# Variants of a minibinder against a bacterial exopolysaccharide biosynthesis protein

Target, a bacterial exopolysaccharide biosynthesis protein: MQIIQALRYRIWRVFKKYRDKQYRNRFINQNITILSMNCTGGILYHDLGLQFLSPTVNLYIKAQDFIKFCENLKYYLSIDQMIQCKEPGIVEDRKYPVAYLGDILLYLVHYHTVEEAQQKWNSRKKRINWEKIVIFNNDREGMTVALKERFEALPYKKVMFTCQPDDSHPSCYYLHGYEKDECVGIITDGKGWFGKRPIDQFDWVKFLNEV

Starting binder: MSRRIQFRDLSDDQKQELEDDLFDLLRRNEGRELSSEEALSLAAEFGFDSDFFDDETFFDLMNLMDDIQFDNNGRVSEEDIRRLRRILRRARRR

Modelled complex:
Amino acid sequence: MQIIQALRYRIWRVFKKYRDKQYRNRFINQNITILSMNCTGGILYHDLGLQFLSPTVNLYIKAQDFIKFCENLKYYLSIDQMIQCKEPGIVEDRKYPVAYLGDILLYLVHYHTVEEAQQKWNSRKKRINWEKIVIFNNDREGMTVALKERFEALPYKKVMFTCQPDDSHPSCYYLHGYEKDECVGIITDGKGWFGKRPIDQFDWVKFLNEV
Amino acid sequence: MSRRIQFRDLSDDQKQELEDDLFDLLRRNEGRELSSEEALSLAAEFGFDSDFFDDETFFDLMNLMDDIQFDNNGRVSEEDIRRLRRILRRARRR
């Protein structure tokens, strides 16, 4: 058992190092801001060895609120104070804080307190490159056809990962593997000995280079 | 066979080897002012996949690296090394 685990660990380390080196060698569009509805953006920054140039890391925002956020970035990013949400129907049994930023909810999944998240949000939003914004979205957390249409209208380079083909919406990218589900899963979770991730079906390095 | 190998799957010797590598990486840069290229290289060597550690550990490590690069101008402090020690100690308990 331990000999097999040692082999798996070494194979994984070698493949990950090679994969990340290939991504970094291909990536050329430095200083890009990724706005993402969940942790995907932060993980892509991490894969590239880049500092976060975005406040939307280590948290998620549900579909309607993410669209509202993207539709009025200057307004929402002008808000410095997060207000902890204590509503039982929203907080439920979550082990992480939930907060209002104006009238949208931030699910602070990888923060311990609202104060911590507020400090990081305010620090990281100053790093935004307003000339190179790309938006990563997906069909989770209440995404409707009406919201997809509003997403398409956004004036930014953007992608929405979907569990089914969606030829009506040019920004949608169909990820294989979720066809029996109502939405995509965690697209950054790897599988198998080599850690193949659903998001790697999409050439996101090329996509980022073209912003 | 679909699950990725994780920190908790390592033997105690393997965990120690990994931790020693991470500490050596930070200590080599303690007190240095790093260029932007050096800071990127440090972050790249420190990088792990999102599912290698438990979620709390992974994001604590990501925050540590972001703090070194942004708040410390790429300078690794003794407090950063103490943070790494605390993060890894908690990871072993999981």

All structures and binding outcomes here come from computation, not experiment.

## 1. F52->Y

Q: Binder F52, in helix 2, rests against target Y9 and W12. What does adding a hydroxyl with F52->Y do?

A: It is predicted to stabilize the complex greatly, and this variant becomes the parent for further changes. The tyrosine keeps target Y9 and trades W12 for R13, while binder F48 gains contact with target K16. A ring with a polar tip probably suits this mixed aromatic and basic surface.

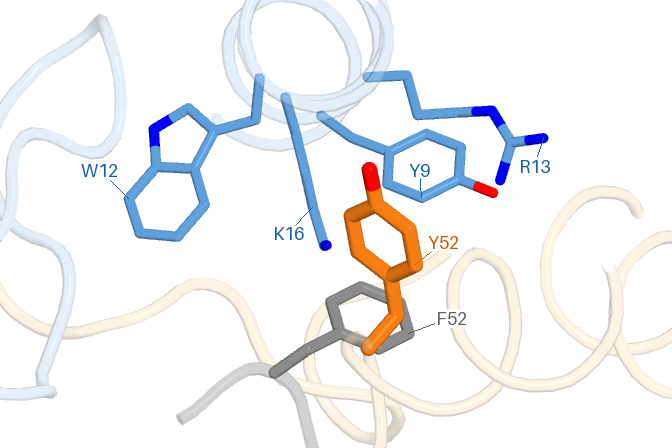
F52->Y, with the old side chain gray, the new one orange, and target Y9, W12, R13 and K16 blue. In every panel, a dashed line is a polar contact in that particular model; the discussion ignores those that don't recur across predictions.

## 2. D66->E

Q: Binder D66, in helix 3, touches target F52, hydrogen-bonds to its backbone and forms salt bridges with R124 and R127. How does the longer acid of D66->E fare?

A: Predicted affinity decreases, so D66 stays. Glutamate adds a salt bridge to target K120 but loses the backbone bond, and binder N63 and Q69 each lose a hydrogen bond. The extra length may disturb a closely fitted polar network.

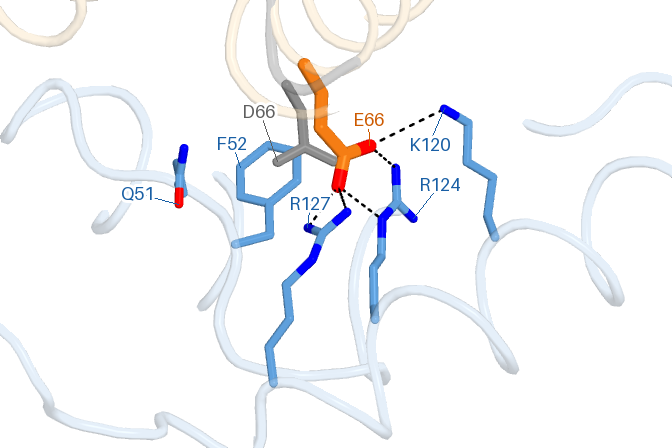
D66->E among target Q51, F52, K120, R124 and R127.

## 3. D60->K

Q: Binder D60, in helix 3, only grazes target H112. Does reversing its charge with D60->K matter?

A: Predicted affinity is about the same, and the parent stands. Lysine finds no lasting partner, which suggests that this position lies outside the working interface.

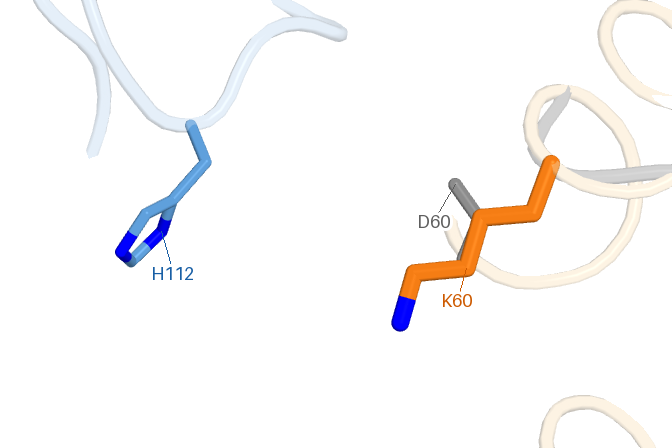
D60->K near target H112.

## 4. L40->R

Q: Binder L40, in helix 2, lies against target G49. What follows from L40->R?

A: The variant is expected to be a much stronger binder and becomes the parent. Arginine contacts target G49 and L50 and hydrogen-bonds to the L48 backbone. Its long stem likely preserves the packing while its tip reaches a carbonyl that leucine cannot use.

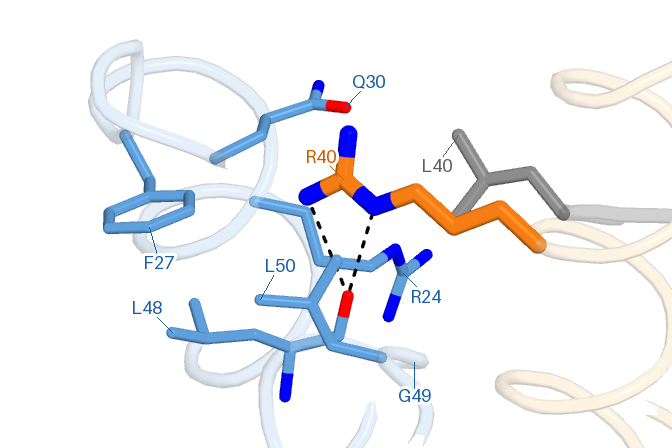
L40->R with target R24, F27, Q30, L48, G49 and L50.

## 5. D66->N

Q: Binder D66 engages the target's F52 backbone, R124 and R127. What if D66->N keeps its size but removes its charge?

A: The variant comes out far behind in the prediction and is dropped. Asparagine touches target F52 and hydrogen-bonds to R127, but both salt bridges and the backbone bond disappear. A neutral amide seems a poor partner for two arginines.

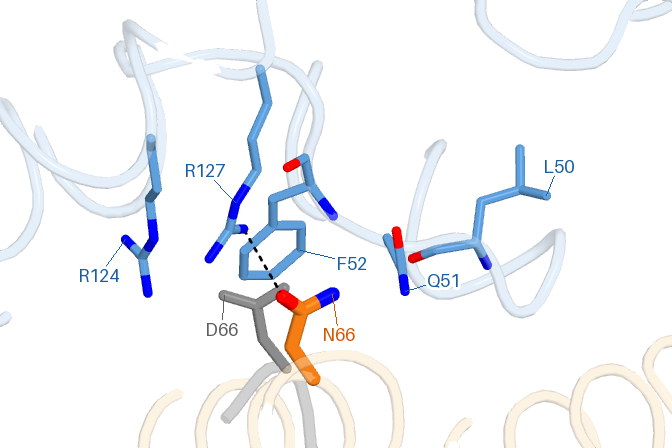
D66->N beside target L50, Q51, F52, R124 and R127.

## 6. S2->R

Q: Binder S2, in the opening loop, brushes target R8, G190, K191 and G192. What is the effect of S2->R?

A: Predicted affinity hardly moves, and S2 remains. Arginine merely skims target K191, so neither side chain appears to contribute much.

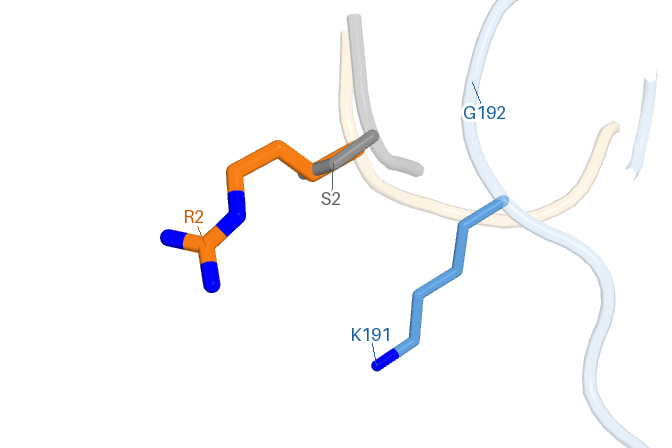
S2->R near target K191 and G192.

## 7. M1->F/G47->L

Q: Binder M1 touches target R8 and pairs backbones with G192, while the backbone of binder G47, in helix 2, hydrogen-bonds to target H46. How does M1->F/G47->L compare?

A: The pair is predicted to destabilize the complex severely, and neither change is kept. The old contacts persist, phenylalanine adds target W193, and leucine leans on H46, so the contacts do not explain the loss. Replacing glycine might strain the binder, but neither change is tested alone.

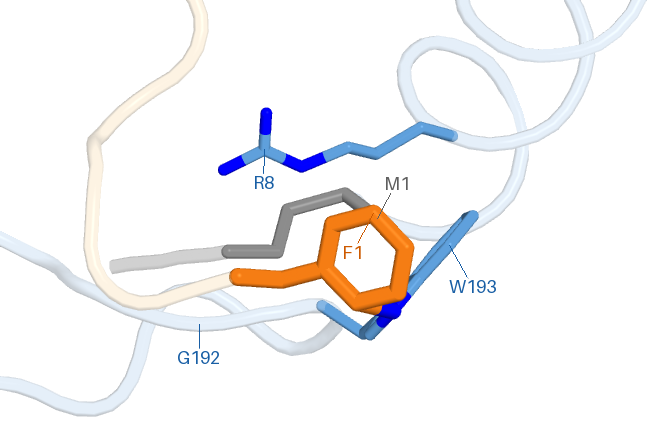
M1->F with target R8, G192 and W193.

## 8. D60->T

Q: Binder D60 has no persistent target contact in this parent. What does the neutral, branched side chain of D60->T do?

A: The variant comes out level in the prediction and is not adopted. Threonine also stays clear of the target, consistent with a position where charge matters little.

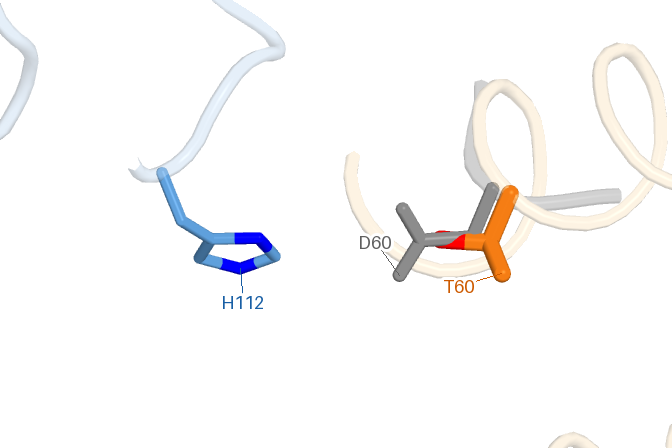
D60->T near target H112.

## 9. F58->L

Q: Binder F58, in helix 3, presses against target I43 and H46. What happens when F58->L shrinks it?

A: Predicted affinity increases, making this the new parent. Leucine itself has little contact with those residues, but binder F59 and M62 now reach target I43. Removing the ring may let these neighbors settle closer.

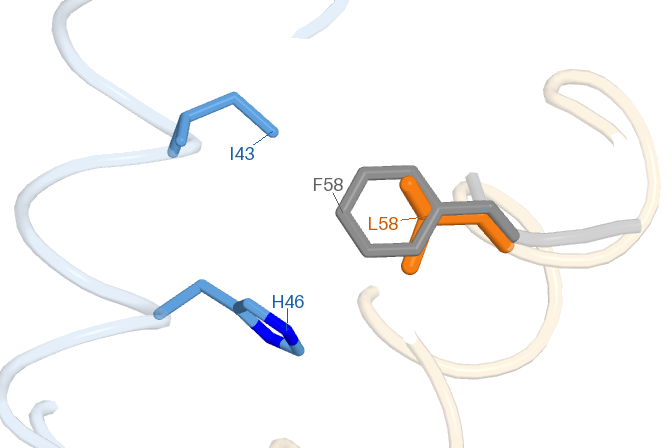
F58->L facing target I43 and H46.

## 10. F70->D

Q: Binder F70, in helix 3, lies along target R127. How does the acid of F70->D compare with the ring?

A: Expected affinity is essentially unchanged, so F70 stays. Aspartate forms a salt bridge with target R127 and a hydrogen bond with Q51, while binder Q69 loses its bond to the target's Q51 backbone. The gains and losses may cancel.

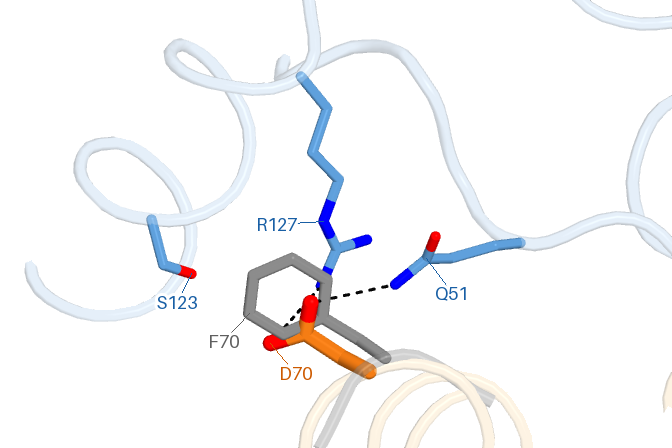
F70->D with target Q51, S123 and R127.

## 11. Y52->F

Q: Binder Y52 now contacts target Y9, R13 and K16. What does Y52->F do in this parent?

A: It is expected to reduce affinity sharply, and tyrosine is retained. Phenylalanine returns to target Y9 and W12, and binder D49 switches its salt bridge from target R13 to K16. Together with variant 1, this suggests that the hydroxyl helps position the segment, although no hydrogen bond from it to the target is evident.

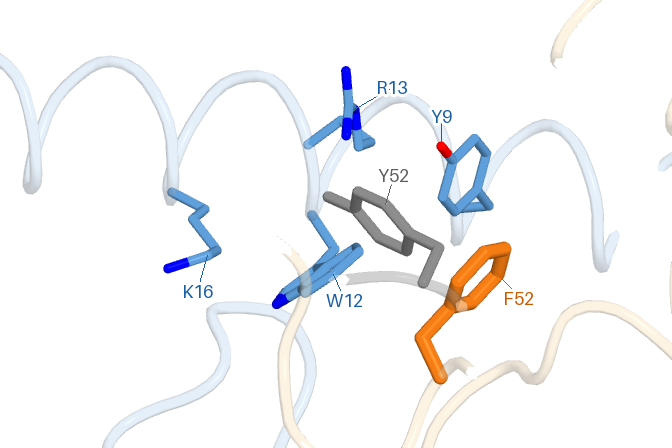
Y52->F against target Y9, W12, R13 and K16.

## 12. E56->P

Q: Binder E56, early in helix 3, makes glancing contact with target H112. What comes of E56->P?

A: Predicted affinity holds steady, and the parent is unchanged. Proline makes no consistent target contact. It is probably tolerated because a helix's first turn does not need the backbone NH that proline lacks.

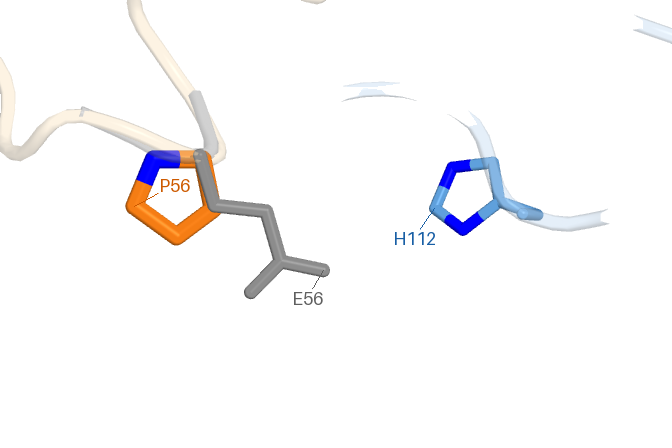
E56->P near target H112.

## 13. F48->Q/S50->A

Q: In helix 2, binder F48 sits against target R13, K16 and K17, and binder S50 lightly touches target H46. How does F48->Q/S50->A fare?

A: It comes out ahead in the prediction, and both changes carry forward. Glutamine contacts target K17 and hydrogen-bonds to D20, while alanine remains at the fringe of H46. An amide may suit this charged patch, and alanine may steady the helix, but their contributions cannot be separated.

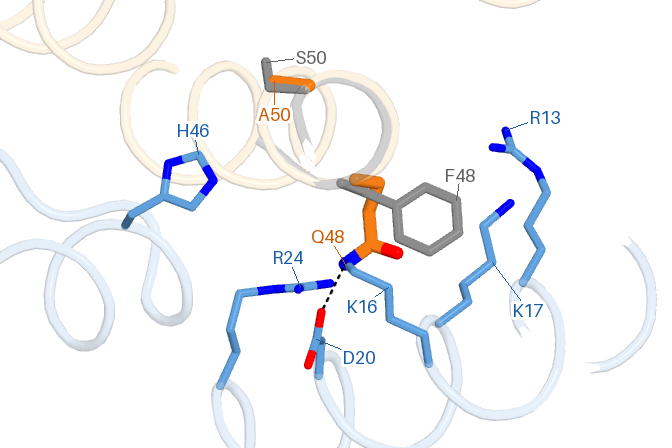
F48->Q/S50->A with target R13, K16, K17, D20, R24 and H46.

## 14. N63->W

Q: Binder N63, in helix 3, hydrogen-bonds to target N58 and R124. What does the large ring of N63->W bring?

A: The variant is expected to be a far weaker binder and is set aside. Tryptophan touches target N58, Y111 and E116 but makes neither hydrogen bond. Added surface apparently cannot replace well-placed polar contacts here.

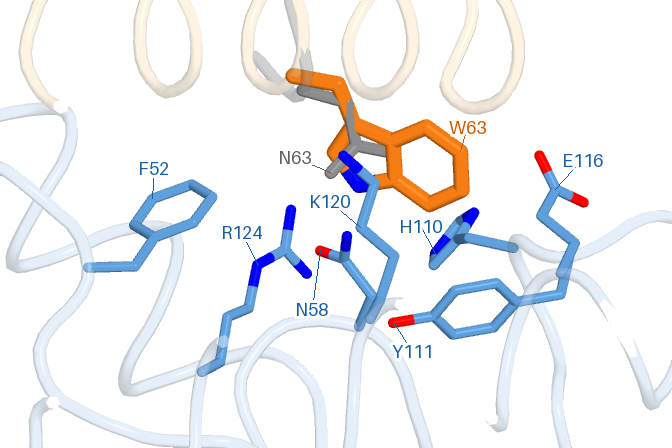
N63->W among target F52, N58, H110, Y111, E116, K120 and R124.

## 15. F59->L

Q: Binder F59, in helix 3, nestles among target C39, I43, N58 and H110. What is the result of F59->L?

A: Predicted affinity decreases steeply, so F59 stays. Leucine keeps target C39 and H110 but loses I43 and N58, and binder Q48 and Q69 each lose a hydrogen bond. The full ring is probably needed to span this site.

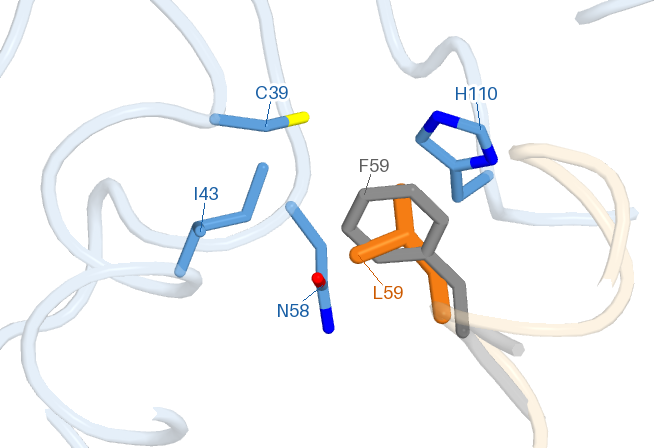
F59->L with target C39, I43, N58 and H110.

## 16. F70->E

Q: Binder F70 still rests on target R127. Does F70->E make a difference?

A: The prediction is roughly a tie, and the parent is kept. Glutamate swaps packing for a salt bridge to target R127, and binder Q69 loses its bond to the target's Q51 backbone. As with aspartate, charge pairing seems to bring no net benefit.

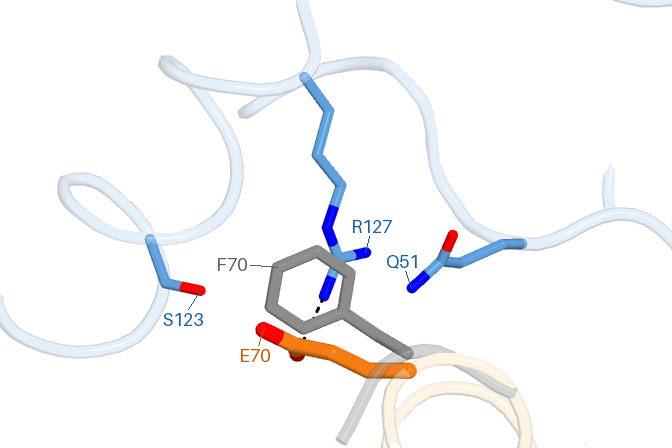
F70->E beside target Q51, S123 and R127.

## 17. D66->N

Q: Binder D66 still bonds to the target's F52 backbone and pairs with R124 and R127. How does D66->N fare now that the parent carries Q48, A50 and L58?

A: It is expected to reduce affinity and is not kept. This time asparagine retains the backbone bond and hydrogen-bonds to target R127, yet both salt bridges are gone, as is one hydrogen bond from binder Q69. This suggests that the charge itself matters.

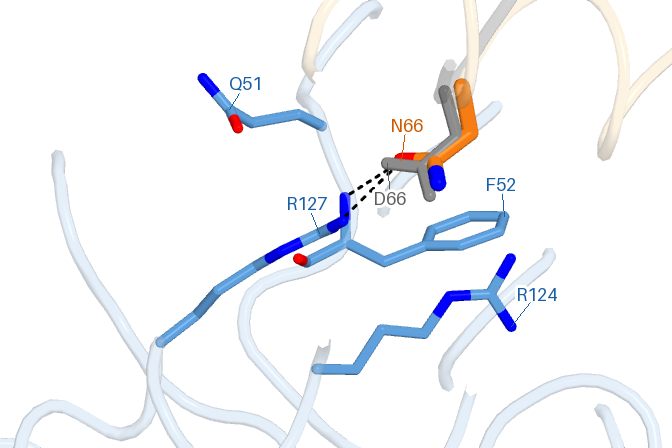
D66->N with target Q51, F52, R124 and R127.

## The resulting design and what the target favors

The best design is variant 13, which carries L40->R/F48->Q/S50->A/F52->Y/F58->L and is expected to be a much stronger binder than the start.

Final binder: MSRRIQFRDLSDDQKQELEDDLFDLLRRNEGRELSSEEARSLAAEFGQDADYFDDETLFDLMNLMDDIQFDNNGRVSEEDIRRLRRILRRARRR

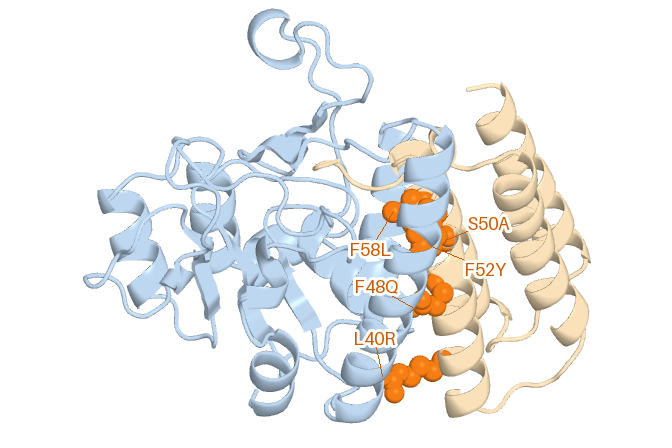
The final complex, with the target pale blue, the binder pale orange and side chains that differ from the start as orange spheres.

In binder helix 3, the predictions favor an aromatic ring at 59 against target C39, I43, N58 and H110, and a small amide at 63 for target N58 and R124. Binder position 66 does best with aspartate, which combines a bond to the target's F52 backbone with salt bridges to R124 and R127. Leucine is preferred to phenylalanine at binder position 58.

In helix 2, they favor arginine at 40 to reach the target's L48 backbone, and tyrosine at 52 against target Y9 and R13. Binder Q48 and A50 are supported only as a pair, and the changes tried at binder positions 2, 56, 60 and 70 make little difference.

The predictions argue against lengthening or neutralizing binder D66, shrinking F59, putting a bulky ring at 63, removing the Y52 hydroxyl, or making the double change M1->F/G47->L. They favor side chains that match each site in size and polarity over ones that simply add contacts.